Student: The target is the Yersinia pestis UPF0231 protein YPDSF_2941: MDYEFLRDLTGQVLVKFSMGHEVIGHWLNEEIKGDLVKLDHIETAADGVRGSERQWQLPGHEYTLWLDGEEVMVRANQLDLDGDEMEEGMNYYDEESLCLCGLEDFLLVLKGYRAFITQ

The starting binder is a nanobody: EVQLQASGGGLVQPGGSLRLSCAASGITSSVKFMSWYRQAPGKQREVVATIWSSGNTNYQDSVEGRFTISRDMAKNTVYLQMNSLKPEDTAVYFCNAITRRGEVYDYWGQGTQVTVSS

Structure prediction before any mutation:
């Protein structure tokens, strides 16, 4: 999983992910925004589900995070308004609105993000 | 062909109750979790409650203690019991299912209107 951390002209952190994981970068930018307390809560929740049958959810304004002992899913809450006309009952995975990755890979990304924003 | 059919919406006074049902048919892959979302006029859609295949549940803060999500696994049906309804609960409620068969599949039903008004 390839990513880079940047700061914009206002000093805000931007995260850009390579192909297939852009949703995680968008989630970090829109929901986390460098909030270390929220990162602590997510990492604690991940420890609680690792190696267990437990699950955890973090609803956000624009994205929701779901995690279990094996993987993480991040998805946009908002349906595309253009997609309101899509066939009922048949919505396939959309890489721009949904991302699935391994739990341990996700945690490594969070660790890198934390290091970047506390430098 | 997968179909999610949501029902049970209606007009109710503040403090009242409603029970929404979402019947899923045609799902042949393993259900990972099912959720209720809602969308009020002019607002973005938000997750309200989730029930996992394990039976574990999650709720949005604003509805916890008032809403209860439950399921009938034999019928692939999910329910949302909504108690102590408030005007701010007024929205179209949508049922969602996330399934896994190698890939993840995201299914949505049509909405059912819930209106809470005196």
């Amino acid at each position: 999983m390839d990513y880079e951390f940047l700061r914009d002209l206002t000093g805000q952190v931007l995260v850009k992910f390579s192909m297939g994981h852009e949703v995680i970068g968008h989630w970090l930018n829109e929901e986390i925004k460098g909030d270390l307390v929220k990162l602590d809560h997510i990492e604690t929740a991940a420890d609680g589900v690792r190696g267990s049958e437990r699950q955890w959810q973090l609803p956000g304004h624009e994205y929701t995070l779901w995690l279990d002992g094996e993987e993480v899913m991040v998805r946009a809450n908002q349906l595309d308004l253009d997609g309101d006309e899509m066939e009922e009952g048949m919505n396939y995975y959309d890489e721009e609105s949904l991302c699935l990755c391994g739990l341990e890979d996700f945690l490594l990304v969070l660790k890198g993000y934390r290091a970047f924003i506390t430098q | 062909e997968v179909q999610l059919q949501a029902s049970g919406g209606g007009l109710v006074q503040p403090g009242g109750s409603l029970r929404l049902s979402c019947a899923a048919s045609g799902i042949t892959s393993s259900v990972k979790f099912m959720s209720w979302y809602r969308q009020a006029p002019g607002k973005q859609r938000e997750v309200v409650a989730t029930i996992w295949s394990s039976g574990n549940t999650n709720y949005q803060d604003s509805v916890e203690g008032r809403f209860t999500i439950s399921r009938d696994m034999a019928k692939n049906t999910v329910y949302l019991q909504m108690n102590s309804l408030k005007p701010e609960d007024t929205a179209v409620y949508f049922c969602n299912a996330i399934t896994r068969r190698g890939e993840v599949y995201d299914y949505w039903g049509q909405g059912t209107q819930v209106t809470v008004s005196s």

Where do they meet?

Tutor: On a face of target strands and neighbouring loops. Numbering is sequential along each chain and follows no antibody scheme. Binder Phe33, Trp52 and Ile98 cover a patch formed by target Trp66 and Met73. Binder Lys32 pairs with target Asp68 and Glu71, binder Arg100 with that same glutamate, and binder Asp106 with target Arg75. CDR2 hydrogen-bonds to target Gln55 and Gln57. All structures and binding effects here are computed, not measured.

Student: Would R100E/Y105W be a step backward for this binder?

Tutor: Yes, predicted binding worsens, so the starting design remains the incumbent. In CDR3, Arg100 forms a salt bridge with target Glu71 and rests against target Leu100. Glutamate instead puts two negative charges close together. Binder position 105 only grazes the target with either ring, so repulsion is the likelier cause, though the mutations are not separated.

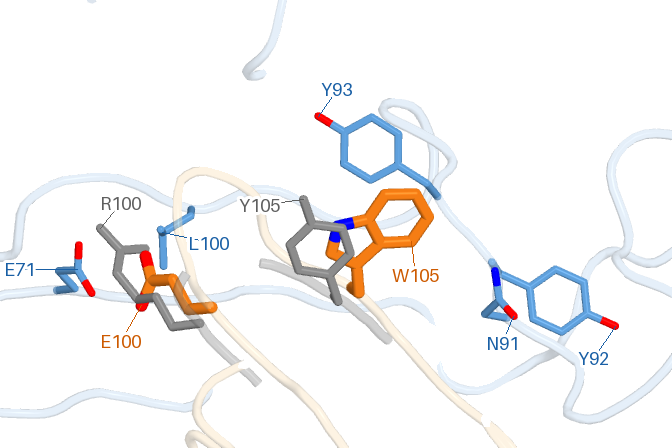
R100E/Y105W near target Glu71, Asn91 and Leu100, with old side chains gray, new ones orange and target residues blue. The close-ups each come from a single predicted structure, whose polar contacts are dashed; the text follows the consensus of the predictions, so the two can differ.

Student: Does T99L improve complementarity at the interface?

Tutor: Predicted binding improves, and this mutant becomes the incumbent. Yet neither threonine nor the more hydrophobic leucine keeps a steady target contact from this CDR3 position, so the contacts do not explain the gain.

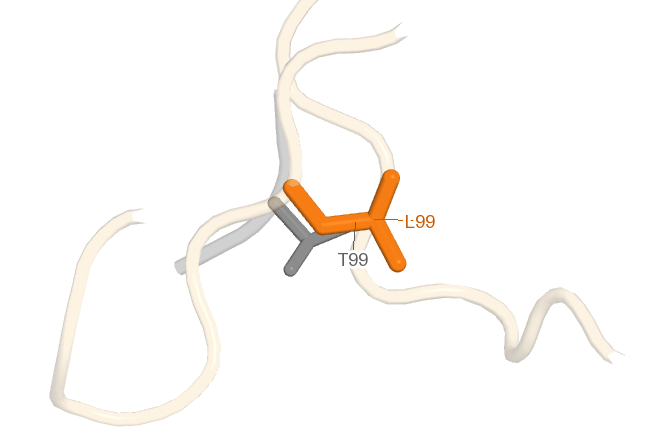
T99L, with no target residue close enough to draw.

Student: Does R100Q impair binding?

Tutor: Yes, modelled binding is severely impaired, and the mutant cannot be placed reliably on the target. Glutamine is polar but uncharged, so it cannot reproduce the salt bridge to target Glu71. This single mutation suggests that arginine's charge, its reach toward target Leu100, or both matter.

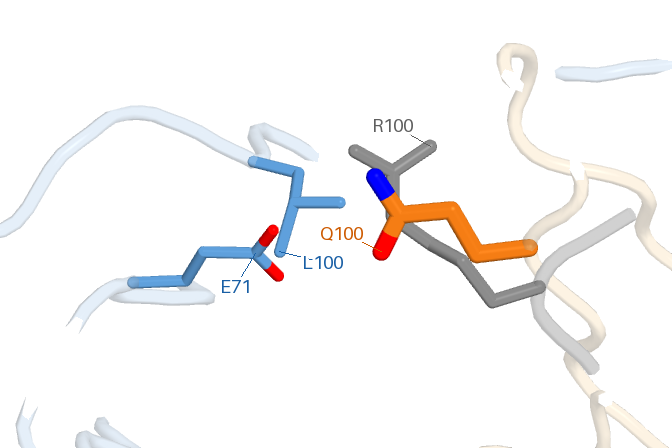
R100Q beside target Glu71 and Leu100.

Student: Tell me whether the S29D/S30N mutant gains or loses affinity.

Tutor: Neither; predicted affinity is about the same, and the incumbent stays. These CDR1 positions have no lasting target contact before or after. Elsewhere, binder Trp108 gains a backbone hydrogen bond with target Met90 while binder Tyr37 loses its bond to target Arg75, with no net benefit.

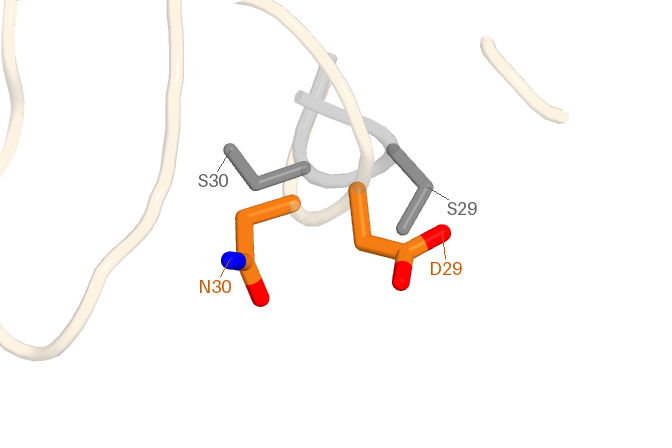
S29D/S30N, with no target residue within drawing range.

Student: Does N56F/R100F show enhanced affinity over the incumbent?

Tutor: No, computed affinity is greatly diminished, with no dependable binding pose. In CDR2, Asn56 hydrogen-bonds to target Gln55 and the backbone of target Glu53. A phenylalanine side chain can supply neither those bonds nor the charge at binder position 100. Either loss could contribute.

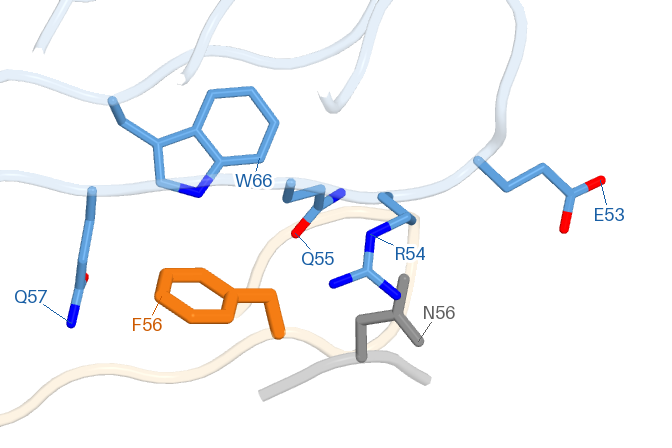
N56F among target Glu53, Gln55, Gln57 and Trp66.

Student: Would T50P/D106Y be a step backward?

Tutor: Yes, predicted binding worsens sharply, and no convincing complex emerges. Proline removes the hydroxyl of binder Thr50, a hydrogen-bond partner of target Gln57, and may distort the strand. Tyrosine removes the charge that pairs binder Asp106 with target Arg75. The blame cannot be divided between them.

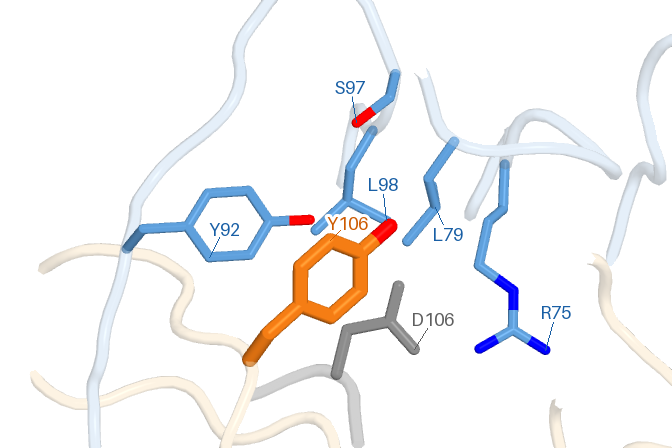
D106Y near target Arg75, Tyr92 and Leu98.

Student: Does S35D improve the fit to the target?

Tutor: No, modelled binding worsens. Binder Ser35 only brushes target Trp66, whereas aspartate forms a salt bridge with target Arg75. But the pose shifts. Although the binder gains contacts with target Leu79 and Met86, its Lys32 loses target Asp68 and its Phe33 leaves target Trp66. The new pairing seems to cost more than it returns.

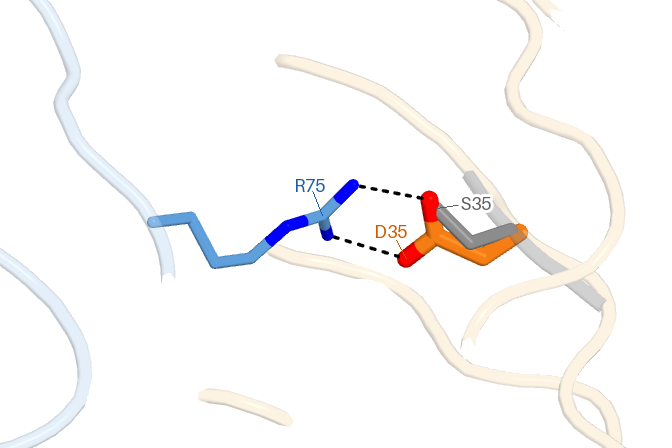
S35D beside target Arg75, with the old binder laid onto the new pose.

Student: Does N96H impair binding to the target?

Tutor: Yes, binding is predicted to weaken. Binder Asn96 hydrogen-bonds to target Arg75, which the bulkier histidine merely skims. Binder Tyr37 also loses its bond to that arginine, and CDR3 loses packing against target Leu98 and Leu100. New contacts elsewhere apparently do not compensate.

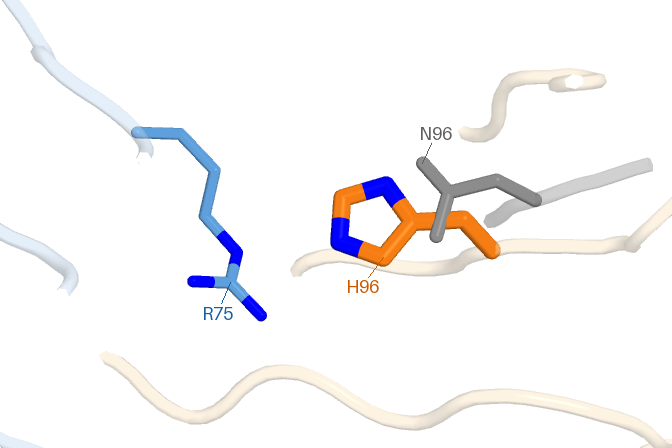
N96H next to target Arg75.

Student: Tell me whether F33R/Y107H gains or loses affinity.

Tutor: It loses a great deal of predicted affinity, and its pose becomes uncertain. Binder Phe33 lies against target Trp66 and Met73, a largely nonpolar surface that probably suits a ring better than a charged arginine. Binder Tyr107 has only glancing contact with target Gly89 and Met90, but its replacement may contribute too.

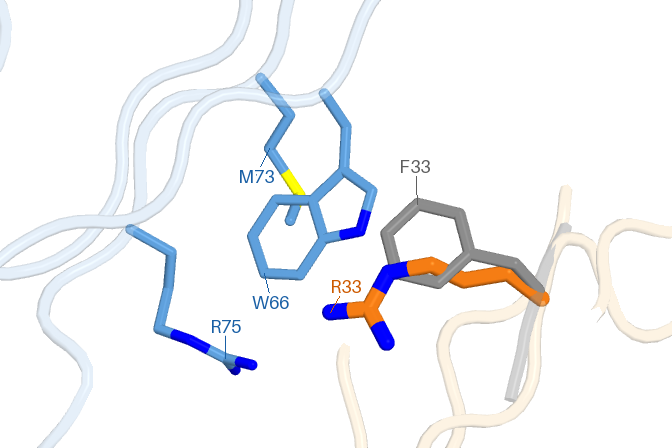
F33R near target Trp66, Met73 and Arg75, with the mutant laid onto the earlier design's pose.

Student: Does F33Y/Y105H show enhanced affinity over the incumbent?

Tutor: No, expected affinity is diminished. Binder Tyr33 still covers target Trp66 and Met73, and binder His105 hydrogen-bonds to target Asn91, where tyrosine simply packs. The added hydroxyl at position 33 might be unwelcome, but the contacts offer no clear explanation.

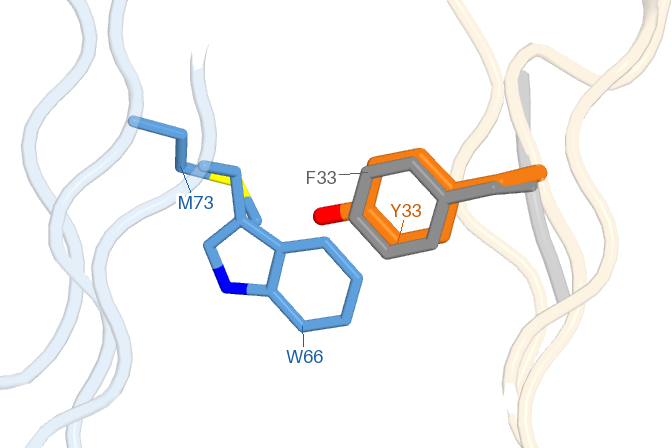
F33Y against target Trp66 and Met73.

Student: Would S54N be a step backward?

Tutor: No, it is a predicted step forward and joins T99L in the incumbent. Asparagine keeps this CDR2 position's hydrogen bond to target Gln55 and adds one to the backbone of target Glu53, plausibly through its longer reach. Binder Thr50 also gains a bond to target Trp66, although binder Tyr37 and Asn96 lose theirs to target Arg75.

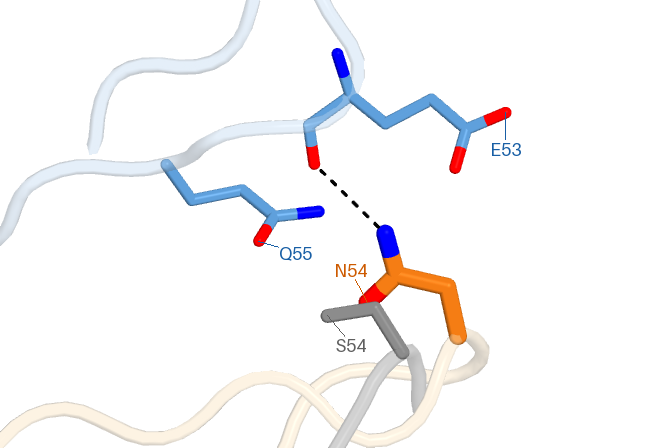
S54N beside target Glu53 and Gln55.

Student: Does T28L/T57P improve complementarity?

Tutor: Computed binding improves, and both mutations are carried forward. Neither position 28 in CDR1 nor 57 in CDR2 engages the target consistently, before or after. Proline might stiffen CDR2 usefully, but that is conjecture, and neither mutation can take the credit alone.

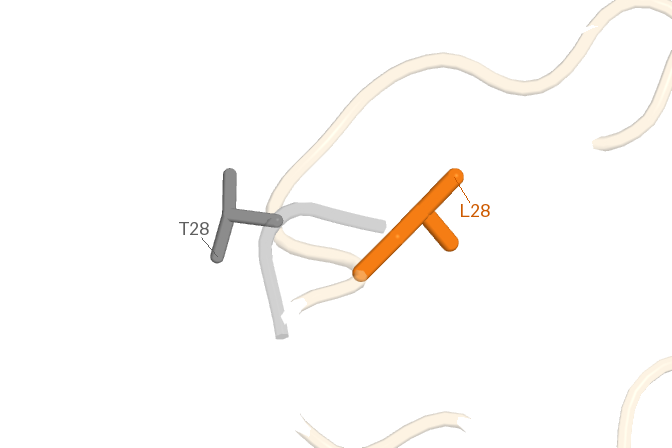
T28L, with no target residue near enough to show.

Student: Does N96T impair binding?

Tutor: No; predicted binding is left about intact, and the incumbent stays. By now binder Asn96 only grazes target Arg75, and threonine does likewise, so there is probably little to lose. In the framework, Gln44 gains a hydrogen bond to target Glu62 while Gln39 loses one to target Gln78.

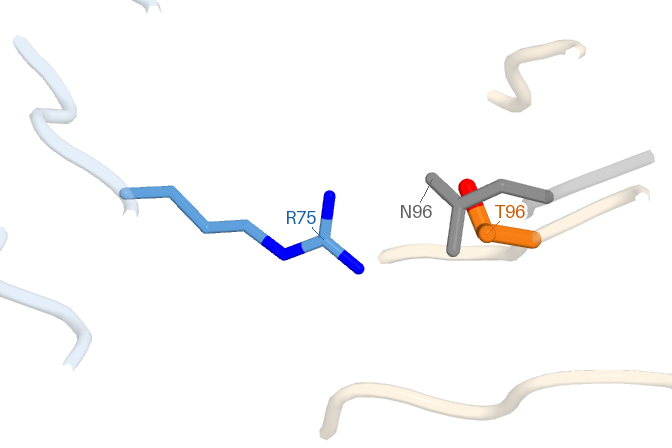
N96T next to target Arg75.

Student: Tell me whether N54S gains or loses affinity.

Tutor: It loses predicted affinity, so binder Asn54 stays. Returning to serine preserves the bond to target Gln55 but gives up the one to the backbone of target Glu53. This reversal supports the inference that the extra hydrogen bond is useful.

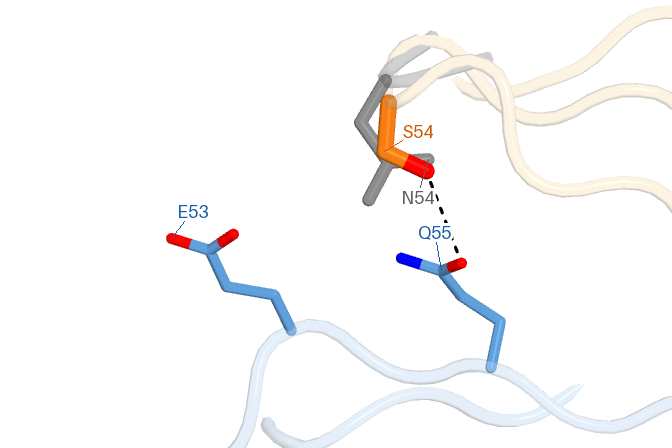
N54S beside target Glu53 and Gln55.

Student: Does S30G show enhanced affinity over the incumbent?

Tutor: No, modelled affinity is comparable, and serine is retained. Neither residue holds a contact with the target, which fits the earlier tolerance of changes in this part of CDR1.

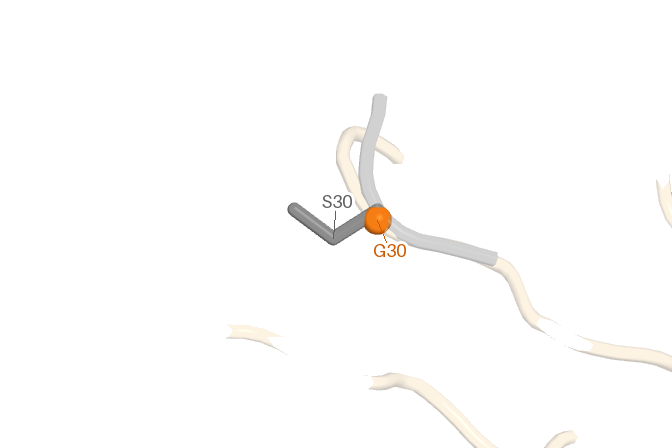
S30G, with no target residue close enough to appear.

Student: Would W52S/I98L be a step backward?

Tutor: Yes, a large one in predicted binding. Binder Trp52 spans target Gln55, Trp66 and Asp68, while the small serine reaches only Trp66. Binder residue 98 trades target Met73 for target Leu98. The pose shifts, and binder Lys32 loses its salt bridge to target Asp68. Together the mutations probably unseat the central packing.

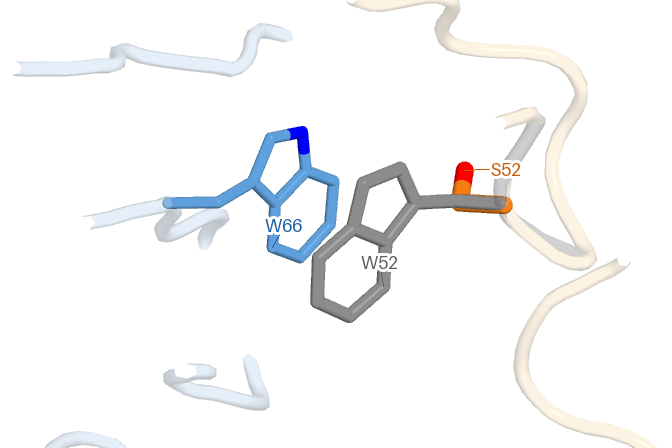
W52S near target Trp66, with the old binder laid onto the new pose.

Student: Does W52Y improve complementarity at the interface?

Tutor: No, computed binding worsens. Tyrosine still meets target Gln55 and Trp66 but no longer Asp68, and binder Tyr37 loses its packing against target Trp66. Tryptophan's broader double ring seems to matter beyond simply being aromatic.

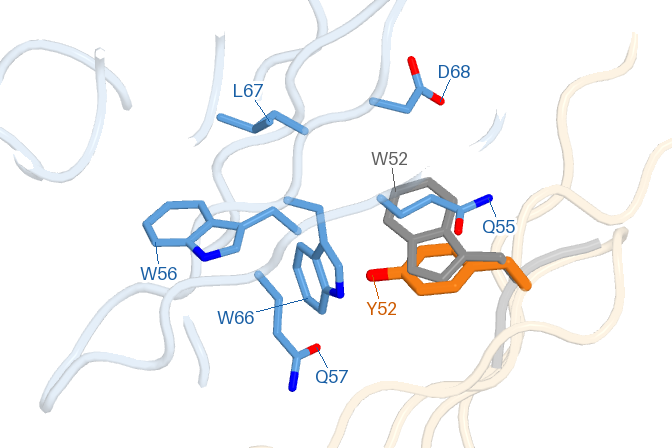
W52Y among target Gln55, Trp66 and Asp68.

Student: Does F33H/R100K impair binding?

Tutor: No, it improves predicted binding and becomes the incumbent. Binder His33 keeps a flat ring against target Trp66 and Met73, and binder Lys100 keeps both the salt bridge to target Glu71 and the packing against target Leu100. The framework gains contacts with target Met86, Glu88 and Gly89, while some packing at target Arg75 and Leu98 is lost. Which mutation helps is unresolved.

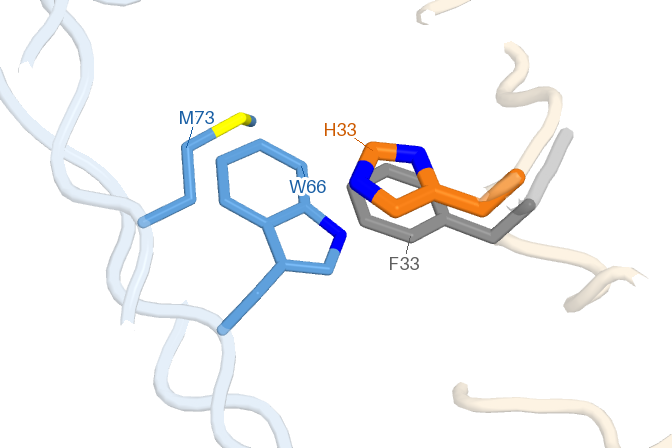
F33H against target Trp66 and Met73.

Student: Which design is best overall?

Tutor: The one carrying T28L/F33H/S54N/T57P/T99L/R100K, which has a confidently modelled interface and is predicted to bind far better than the start: EVQLQASGGGLVQPGGSLRLSCAASGILSSVKHMSWYRQAPGKQREVVATIWSNGNPNYQDSVEGRFTISRDMAKNTVYLQMNSLKPEDTAVYFCNAILKRGEVYDYWGQGTQVTVSS

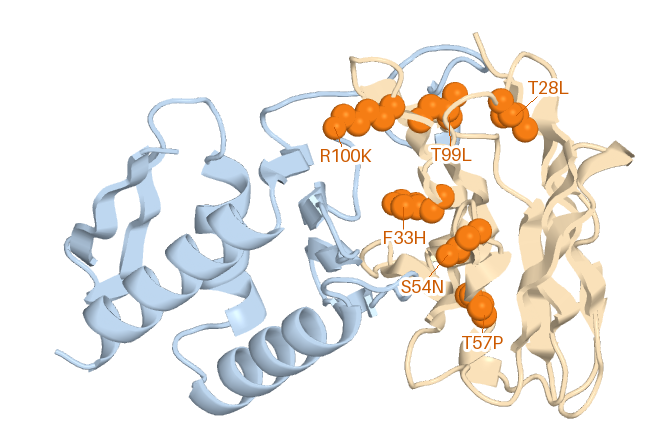
The final complex, with the target pale blue, the binder pale orange and side chains that differ from the start as orange spheres.

Student: So what does this target want from a binder?

Tutor: The predictions favor rings over the target's Trp66 and Met73 patch: tryptophan at binder position 52 and histidine or phenylalanine at 33, with Ile98 alongside. They favor a long, positive side chain at binder position 100 facing target Glu71, and asparagine at binder position 54 to reach the backbone of target Glu53. The best design also keeps the salt bridges of its Lys32 and Asp106 and the hydrogen bonds of its Thr50 and Asn56, though none is tested alone. Binder Leu99 and the Leu28/Pro57 pair are favored without any steady contact.

On the binder, the predictions argue against removing the positive charge at 100, shrinking 52, or placing aspartate at 35 or histidine at 96. Arginine and tyrosine at 33 are suspect too, though each appears only in a double mutant. Even a new salt bridge can be a poor trade when it comes with a shift that breaks existing contacts.